An arginine on one of the target's β-strands was the landmark of this site, a positive charge beside a largely hydrophobic stretch of strand and helix. The target was a BMC domain-containing protein from the Terrabacteria group, and the binder was a 123-residue nanobody. Every structure and every verdict on binding here came from computation, not measurement.

Target sequence: MKPQQHALGMIETKGVAGLVAAADAAAKTADVRVTLYEKADAGLVTIYVLGEVAAVKASVDAGGEAARQVGQLLATHVIPRPDASLWNMLEKLMPPE

Starting nanobody: QVQLQESGGGLVQAGGSLRLSCAASGRSIILYSIGWFRQAPGKEREFVTAINAVRGSTNYADSVKGRFTISRDNAKNTAYLQMNSLKPEDTAVYYCAGSRLLEPRSEREWPYWGQGTQVTVSS

Backbone model:
């Protein structure tokens, strides 16, 4: 696995219902790895999506649409080629790989 | 950070049943994949079963298929391992493990672990 060749997708929702819908849709749409993050005490939740850029874009699009239909979609973003420093910063927020 | 605590272990006769519980605290269990691993004396820890985050799809080691069932109760923030038709070979310390990944693929992708609960199956 070469994480530096992966794109990073992000889907942020308010509420767990939107997050669940987004995670399910993202995982079903393309060959990506999906991880879930919930801020303590917050209704704000984030999905991180990793994989090849085309797969991540497709998954984020599908996940965002699913979140919008069920709950409150706050933001989506895709970084096609994240810098190495970004991955180092994210390690504290994501499970070990 | 999620904290996991196993309970329900004990001594049971072969052919019997036992239900293990894995209580989660600190975070909602629905956002985690939950797995059960076991380690018999002198052996490597081995995968038993997992229930994936979100969708709740399940996966079982061949040695336990048809006998063991993993489930979760989100209201109680607890996962369960129902063990039926127990054999002496099932004797082990059983560990509950957790992951933020939707579909963990290897033991190293399970960063959160309980303390373990002993299951002993006598003939």
């Amino acid at each position: 696995m070469k994480p530096q060749q992966h794109a990073l997708g992000m889907i942020e929702t308010k509420g767990v219902a939107g997050l669940v819908a987004a995670a399910d849709a993202a995982a079903k749409t393309a060959d990506v790895r999906v991880t879930l993050y919930e801020k303590a005490d917050a209704g704000l939740v984030t999905i991180y999506v990793l994989g090849e850029v085309a797969a991540v874009k497709a998954s984020v699009d599908a996940g965002g649409e699913a979140a919008r239909q069920v709950g409150q979609l706050l933001a989506t973003h895709v970084i096609p080629r994240p810098d190495a420093s970004l991955w180092n910063m994210l390690e504290k927020l994501m499970p070990p790989e | 950070q999620v904290q996991l605590q196993e309970s329900g272990g004990g001594l049971v006769q072969a052919g019997g049943s036992l239900r293990l519980s894995c209580a989660a605290s600190g975070r909602s269990i629905i956002l985690y994949s939950i797995g059960w691993f076991r380690q018999a004396p002198g052996k490597e820890r081995e995968f038993v079963t997992a229930i994936n985050a979100v969708r709740g799809s399940t996966n079982y080691a061949d040695s336990v298929k048809g006998r063991f069932t993993i489930s979760r109760d989100n209201a109680k923030n607890t996962a369960y391992l129902q063990m039926n038709s127990l054999k002496p070979e099932d004797t082990a310390v059983y560990y509950c493990a957790g992951s933020r990944l939707l579909e963990p693929r290897s033991e190293r992708e399970w960063p959160y672990w309980g303390q373990g609960t002993q299951v002993t199956v006598s003939s």

Numbering is sequential along each chain, not by an antibody scheme. In the starting model, the binder's CDR3 lay along a target strand, with Arg100 and Leu102 making backbone hydrogen bonds to target Leu36 and Val34. Binder Glu109 formed a salt bridge with the landmark arginine, Arg33. Leu31 in CDR1 rested against target Leu19, Leu36 and Glu38, while CDR2 met the target helix at Val20 and Asp24. A script chose the swaps, and each step was compared with the parent sequence, meaning the best design up to that point.

After Arg27 to Lys, Leu101 to Arg and Leu102 to Tyr, the binder showed a loss in predicted affinity. Arg27 in CDR1 had only grazed target Glu38 and Ala40, while the CDR3 leucines 101 and 102 had touched target Pro95 and Val34, respectively. The variant could not be placed reliably on the target. Added charge and bulk in CDR3 may have disturbed the fit, but no single swap could be blamed.

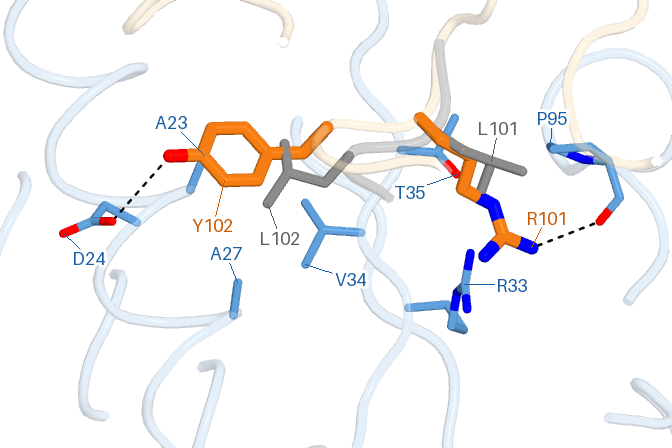
Leu101 to Arg and Leu102 to Tyr, with old side chains in gray, new ones in orange and target residues, including Arg33, Val34 and Pro95, in blue. Throughout, dashed lines are the polar contacts of just the one model drawn; the discussion ignores those that don't recur across predictions.

Arg108 to Met weakened predicted binding. This CDR3 arginine had donated a hydrogen bond to the backbone of Glu97, at the target's C-terminus. A methionine side chain cannot do that, which may explain the loss, although there was no dependable model of the new complex to check.

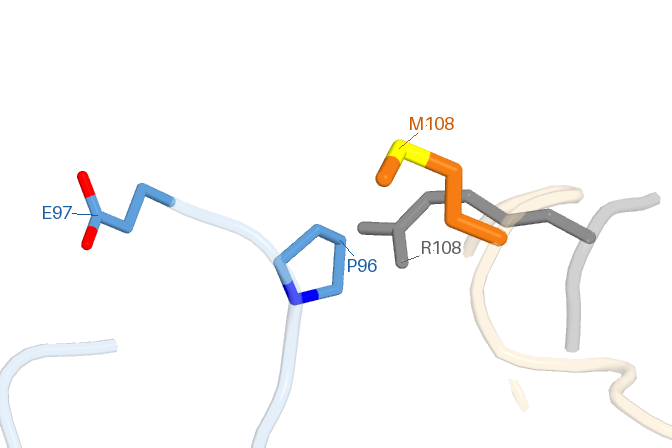
Arg108 to Met beside target Pro96 and Glu97.

For Leu31 to Gly, the computed effect on binding was unfavorable. The leucine had filled space among target Leu19, Leu36 and Glu38, and without it the binding mode became uncertain. Glycine offers no side chain and loosens the backbone, so the swap probably cost CDR1 a hydrophobic foothold.

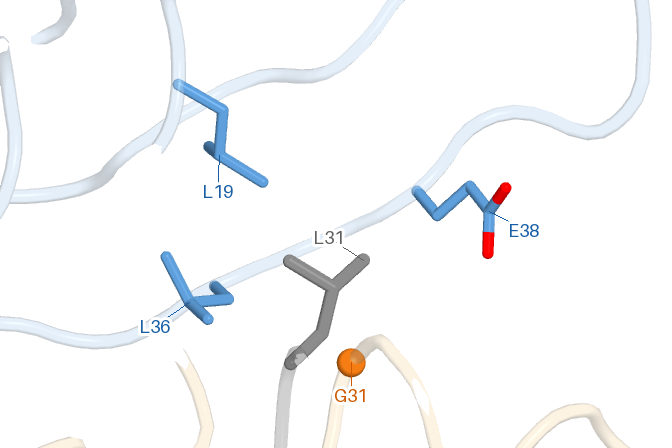
Leu31 to Gly with target Leu19, Leu36 and Glu38.

After Leu101 to Asp, predicted affinity fell below that of the parent sequence. Leucine had leaned on target Pro95, whereas the aspartate variant gave no trustworthy complex. A short, charged side chain was likely a poor partner for the nonpolar proline ring, even with target Arg33 nearby.

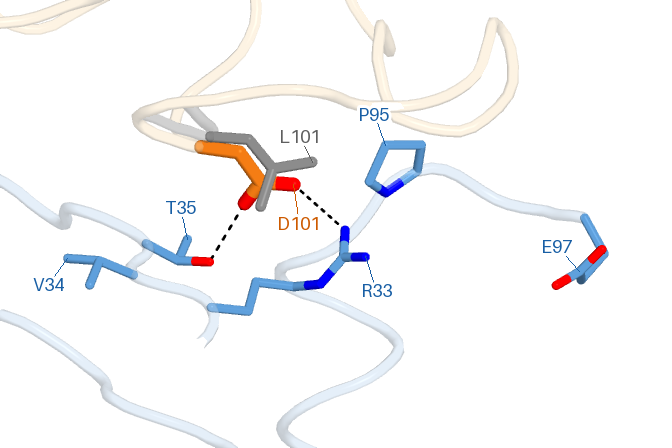
Leu101 to Asp near target Arg33, Thr35 and Pro95.

Arg105 to Tyr weakened modelled binding. This CDR3 arginine had lain against target Arg33, so removing a positive charge next to another might have looked helpful. The tyrosine variant, however, had no well-defined position on the target, and the old contacts did not explain the loss.

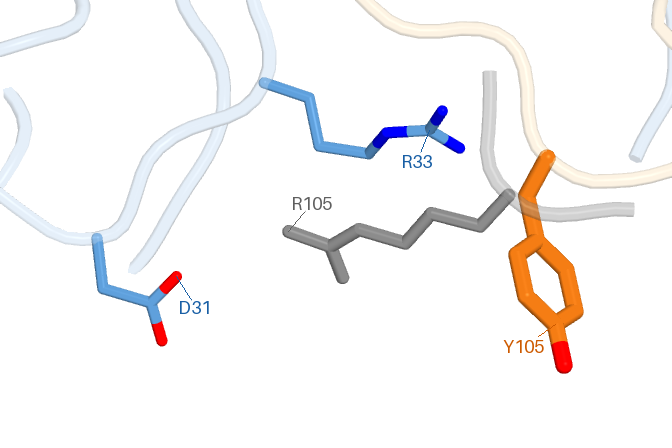
Arg105 to Tyr beside target Asp31 and Arg33.

The predicted effect of Leu101 to Phe on binding was favorable. Where leucine had reached only target Pro95, phenylalanine also pressed against Arg33, Thr35 and Met94. The broad ring apparently bridged the target's strand and its C-terminal tail, and aromatic faces are generally good partners for arginine, methionine and proline. Phe101 was carried into the new parent sequence.

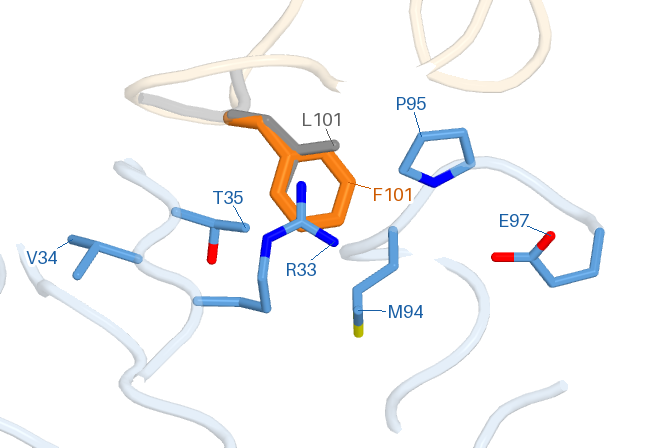
Leu101 to Phe among target Arg33, Thr35, Met94 and Pro95.

After Leu102 to Ile, the binder showed a gain in predicted affinity. The backbone hydrogen bond and packing with target Val34 survived, but the side chain traded Ala23 on the helix for Leu36 on the strand. In CDR2, Val54 picked up target Ala23 and Asp24 and Arg55 reached target Lys28, while binder Leu31 lost target Leu19. Isoleucine is β-branched and favors an extended backbone, so it may have suited the strand pairing while leaving CDR2 room against the helix. Ile102 was kept alongside Phe101.

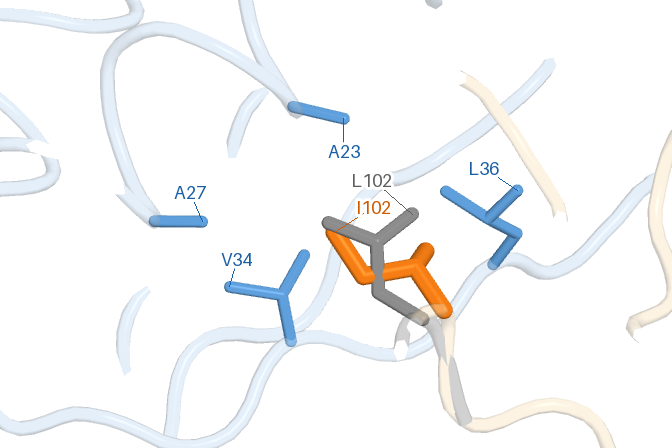
Leu102 to Ile with target Ala23, Ala27, Val34 and Leu36.

Ser28 to Asn, Phe101 to Trp and Ile102 to Pro together weakened predicted binding severely. Ser28 in CDR1 had made no lasting contact, but the other two had sat directly on the target strand, and no credible complex emerged after the step. Proline was a natural suspect because it lacks the backbone NH used in strand pairing, here with target Val34. Tryptophan might also have been too large, and the step did not separate these possibilities.

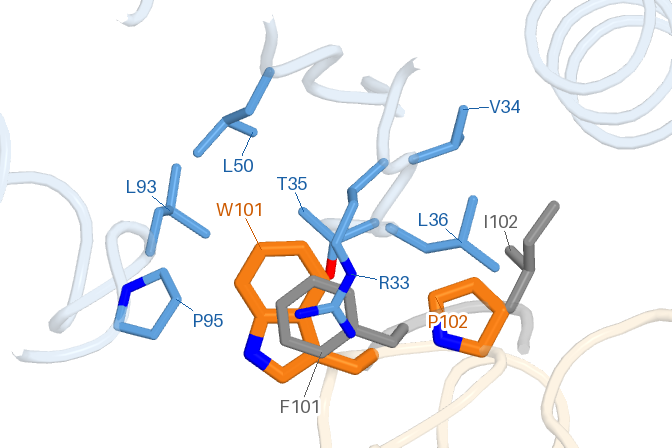
Phe101 to Trp and Ile102 to Pro along target Arg33, Val34, Thr35 and Leu36.

Ile102 to Tyr came out as unfavorable for computed binding. Tyrosine preserved the backbone bond and packing with target Val34, gave up Leu36, and reached Ala23, Asp24 and Ala27 on the helix, even hydrogen bonding to Asp24. Meanwhile, binder Val54 and Arg55 lost the helix contacts that had arrived with isoleucine. The ring seemed to compete with CDR2 for the same surface, a reminder to check a residue's neighbors before welcoming its new contacts.

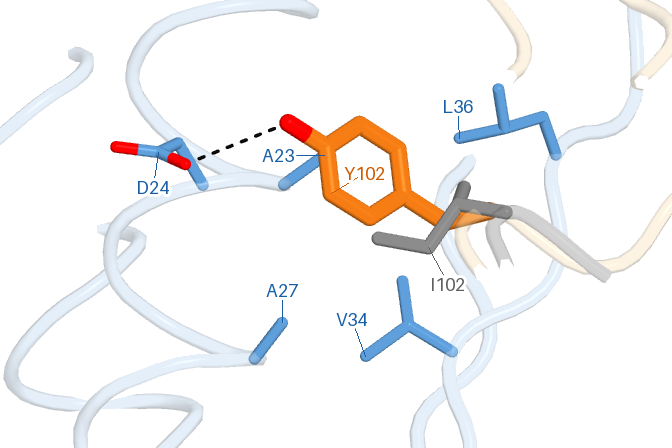
Ile102 to Tyr with target Ala23, Asp24, Ala27 and Val34.

After Arg105 to Glu, predicted affinity was about level with the parent sequence. The arginine had formed a salt bridge with target Asp31 while sitting close to the positive Arg33. Glutamate paired with Arg33 instead, and binder Val54 lost touch with target Val20. With opposite target charges so close together, the swap plausibly just exchanged one ion pair for another. Arg105 stayed.

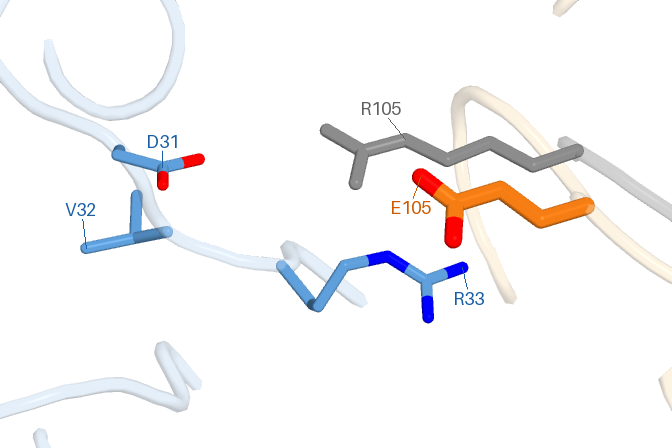
Arg105 to Glu beside target Asp31, Val32 and Arg33.

Leu31 to Ile had essentially no effect on predicted binding. Both side chains rested on target Leu36 and Glu38, suggesting that this spot cared little about branching when size and hydrophobicity were unchanged. The swap was not kept.

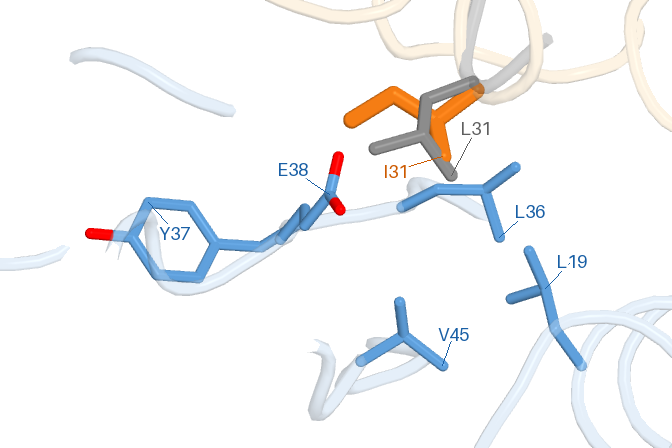
Leu31 to Ile near target Leu19, Leu36, Glu38 and Val45.

For Arg55 to Lys, Arg100 to Lys and Glu109 to Pro, the computed effect on binding was strongly unfavorable. In the parent sequence, Arg55 had formed a salt bridge with target Asp24 and Glu109 with target Arg33, while Arg100 had hydrogen bonded to the backbone of target Leu36 and lain against Tyr37. The variant's placement was too uncertain to read. Lysine lacks arginine's flat, hydrogen-bonding head, and proline both removed a charge and constrained the loop, so several causes were possible.

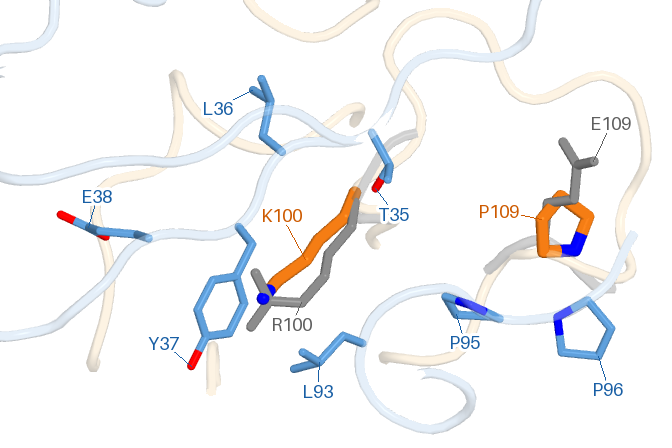
Arg100 to Lys and Glu109 to Pro with target Leu36, Tyr37, Glu38 and Pro95.

After Leu31 to Asn, Arg100 to Lys and Ile102 to Arg, the binder showed a large loss in predicted affinity. The original residues had together covered target Val34, Leu36, Tyr37 and Glu38, and their replacements yielded no reliable bound model. Putting polar or charged groups at two hydrophobic positions probably hurt, but their share could not be separated from that of the swap at 100.

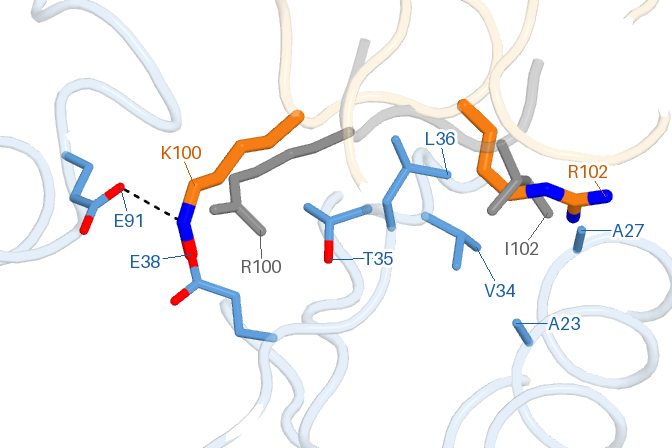
Arg100 to Lys and Ile102 to Arg near target Ala23, Val34, Leu36 and Glu38.

Leu31 to Phe, Arg55 to Lys and Tyr112 to Phe together improved predicted binding. Phe31 kept target Glu38 and exchanged Leu36 for Leu19 and Val45. Lys55 held the salt bridge to target Asp24 and no longer crowded the like-charged Lys28. Position 112 in CDR3 made no persistent contact either way. Elsewhere, binder Val54 lost target Val20, and binder Arg105 lost its bridge to Asp31. Fuller hydrophobic packing and less repulsion were both reasonable explanations, though neither was isolated. All three swaps entered the parent sequence.

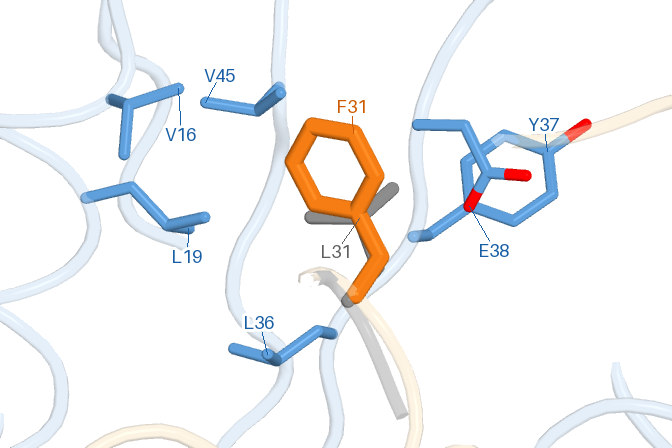
Leu31 to Phe among target Leu19, Leu36, Glu38 and Val45.

The modelled effect of Phe101 to Tyr on binding was roughly null. Tyrosine stayed on target Arg33 and Thr35 but touched Pro95 in place of Leu50 and Met94, and binder Phe31 gained target Val16. The shared ring appeared to do the work, with the hydroxyl merely tolerated. Phe101 remained.

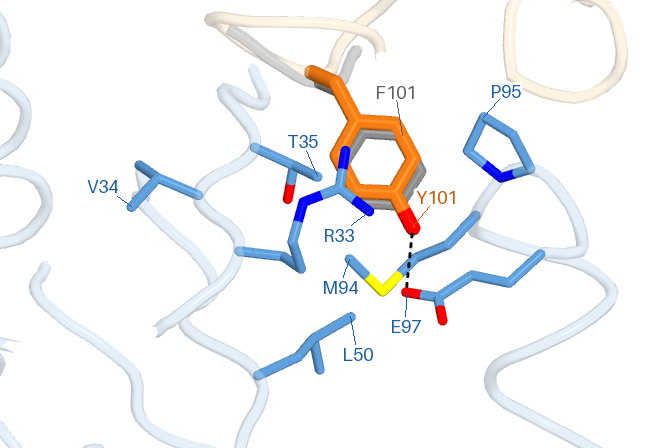
Phe101 to Tyr with target Arg33, Thr35, Leu50, Met94 and Pro95.

After Ala53 to Ser, the binder showed near parity in predicted affinity with the parent sequence. Either residue at this CDR2 position only brushed target Leu36, so the added hydroxyl presumably had little to act on. Binder Phe31 gained target Leu36 while Phe101 lost target Met94, and the alanine was retained.

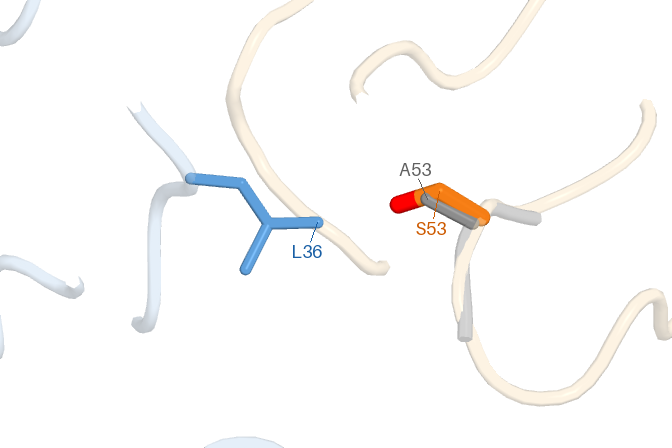
Ala53 to Ser beside target Leu36.

Phe31 to Asn sharply weakened predicted binding. Asparagine made a hydrogen bond to target Glu38 but gave up the ring's packing against Leu19, Glu38 and Val45. The polar bond apparently could not pay for leaving that patch uncovered, which agreed with glycine faring poorly here and isoleucine matching leucine.

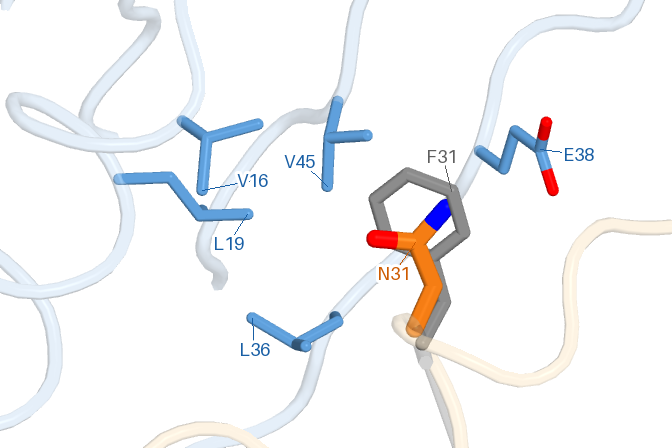
Phe31 to Asn with target Leu19, Glu38 and Val45.

The best design overall carried Leu31 to Phe, Arg55 to Lys, Leu101 to Phe, Leu102 to Ile and Tyr112 to Phe. Its predicted binding was far better than that of the starting nanobody, although confidence in the modelled interface was only moderate.

Final nanobody: QVQLQESGGGLVQAGGSLRLSCAASGRSIIFYSIGWFRQAPGKEREFVTAINAVKGSTNYADSVKGRFTISRDNAKNTAYLQMNSLKPEDTAVYYCAGSRFIEPRSEREWPFWGQGTQVTVSS

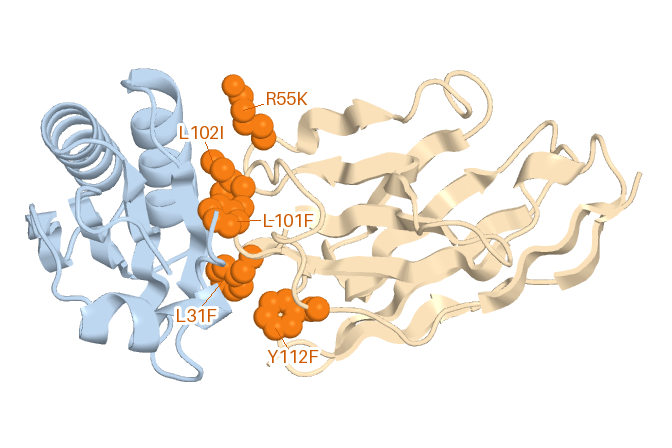
The whole final complex, with the target in pale blue, the binder in pale orange and side chains that differ from the start as orange spheres.

Taken together, the predictions favored a CDR3 that paired its backbone with target Val34 and Leu36, supported by well-sized hydrophobic side chains. Binder position 101 did best with phenylalanine or tyrosine against target Arg33 and Thr35. Position 102 preferred isoleucine to leucine or tyrosine, apparently because it fitted the strand without crowding CDR2. Position 31 needed hydrophobic bulk near target Leu19, Leu36 and Val45, with phenylalanine present in the best combination.

Around that core, the favored design kept a positive residue at 55 facing target Asp24, Arg100 against target Tyr37 and Glu38, and Glu109 paired with target Arg33, though none of those positions was changed alone. Arginine was preferred to methionine at 108, and position 105 accepted arginine or glutamate but fared worse with tyrosine. The predictions argued against glycine or asparagine at 31, aspartate at 101 and tyrosine at 102. On the weaker evidence of combined swaps, they also discouraged lysine at 100, arginine at 101 or 102, and proline at 102 or 109.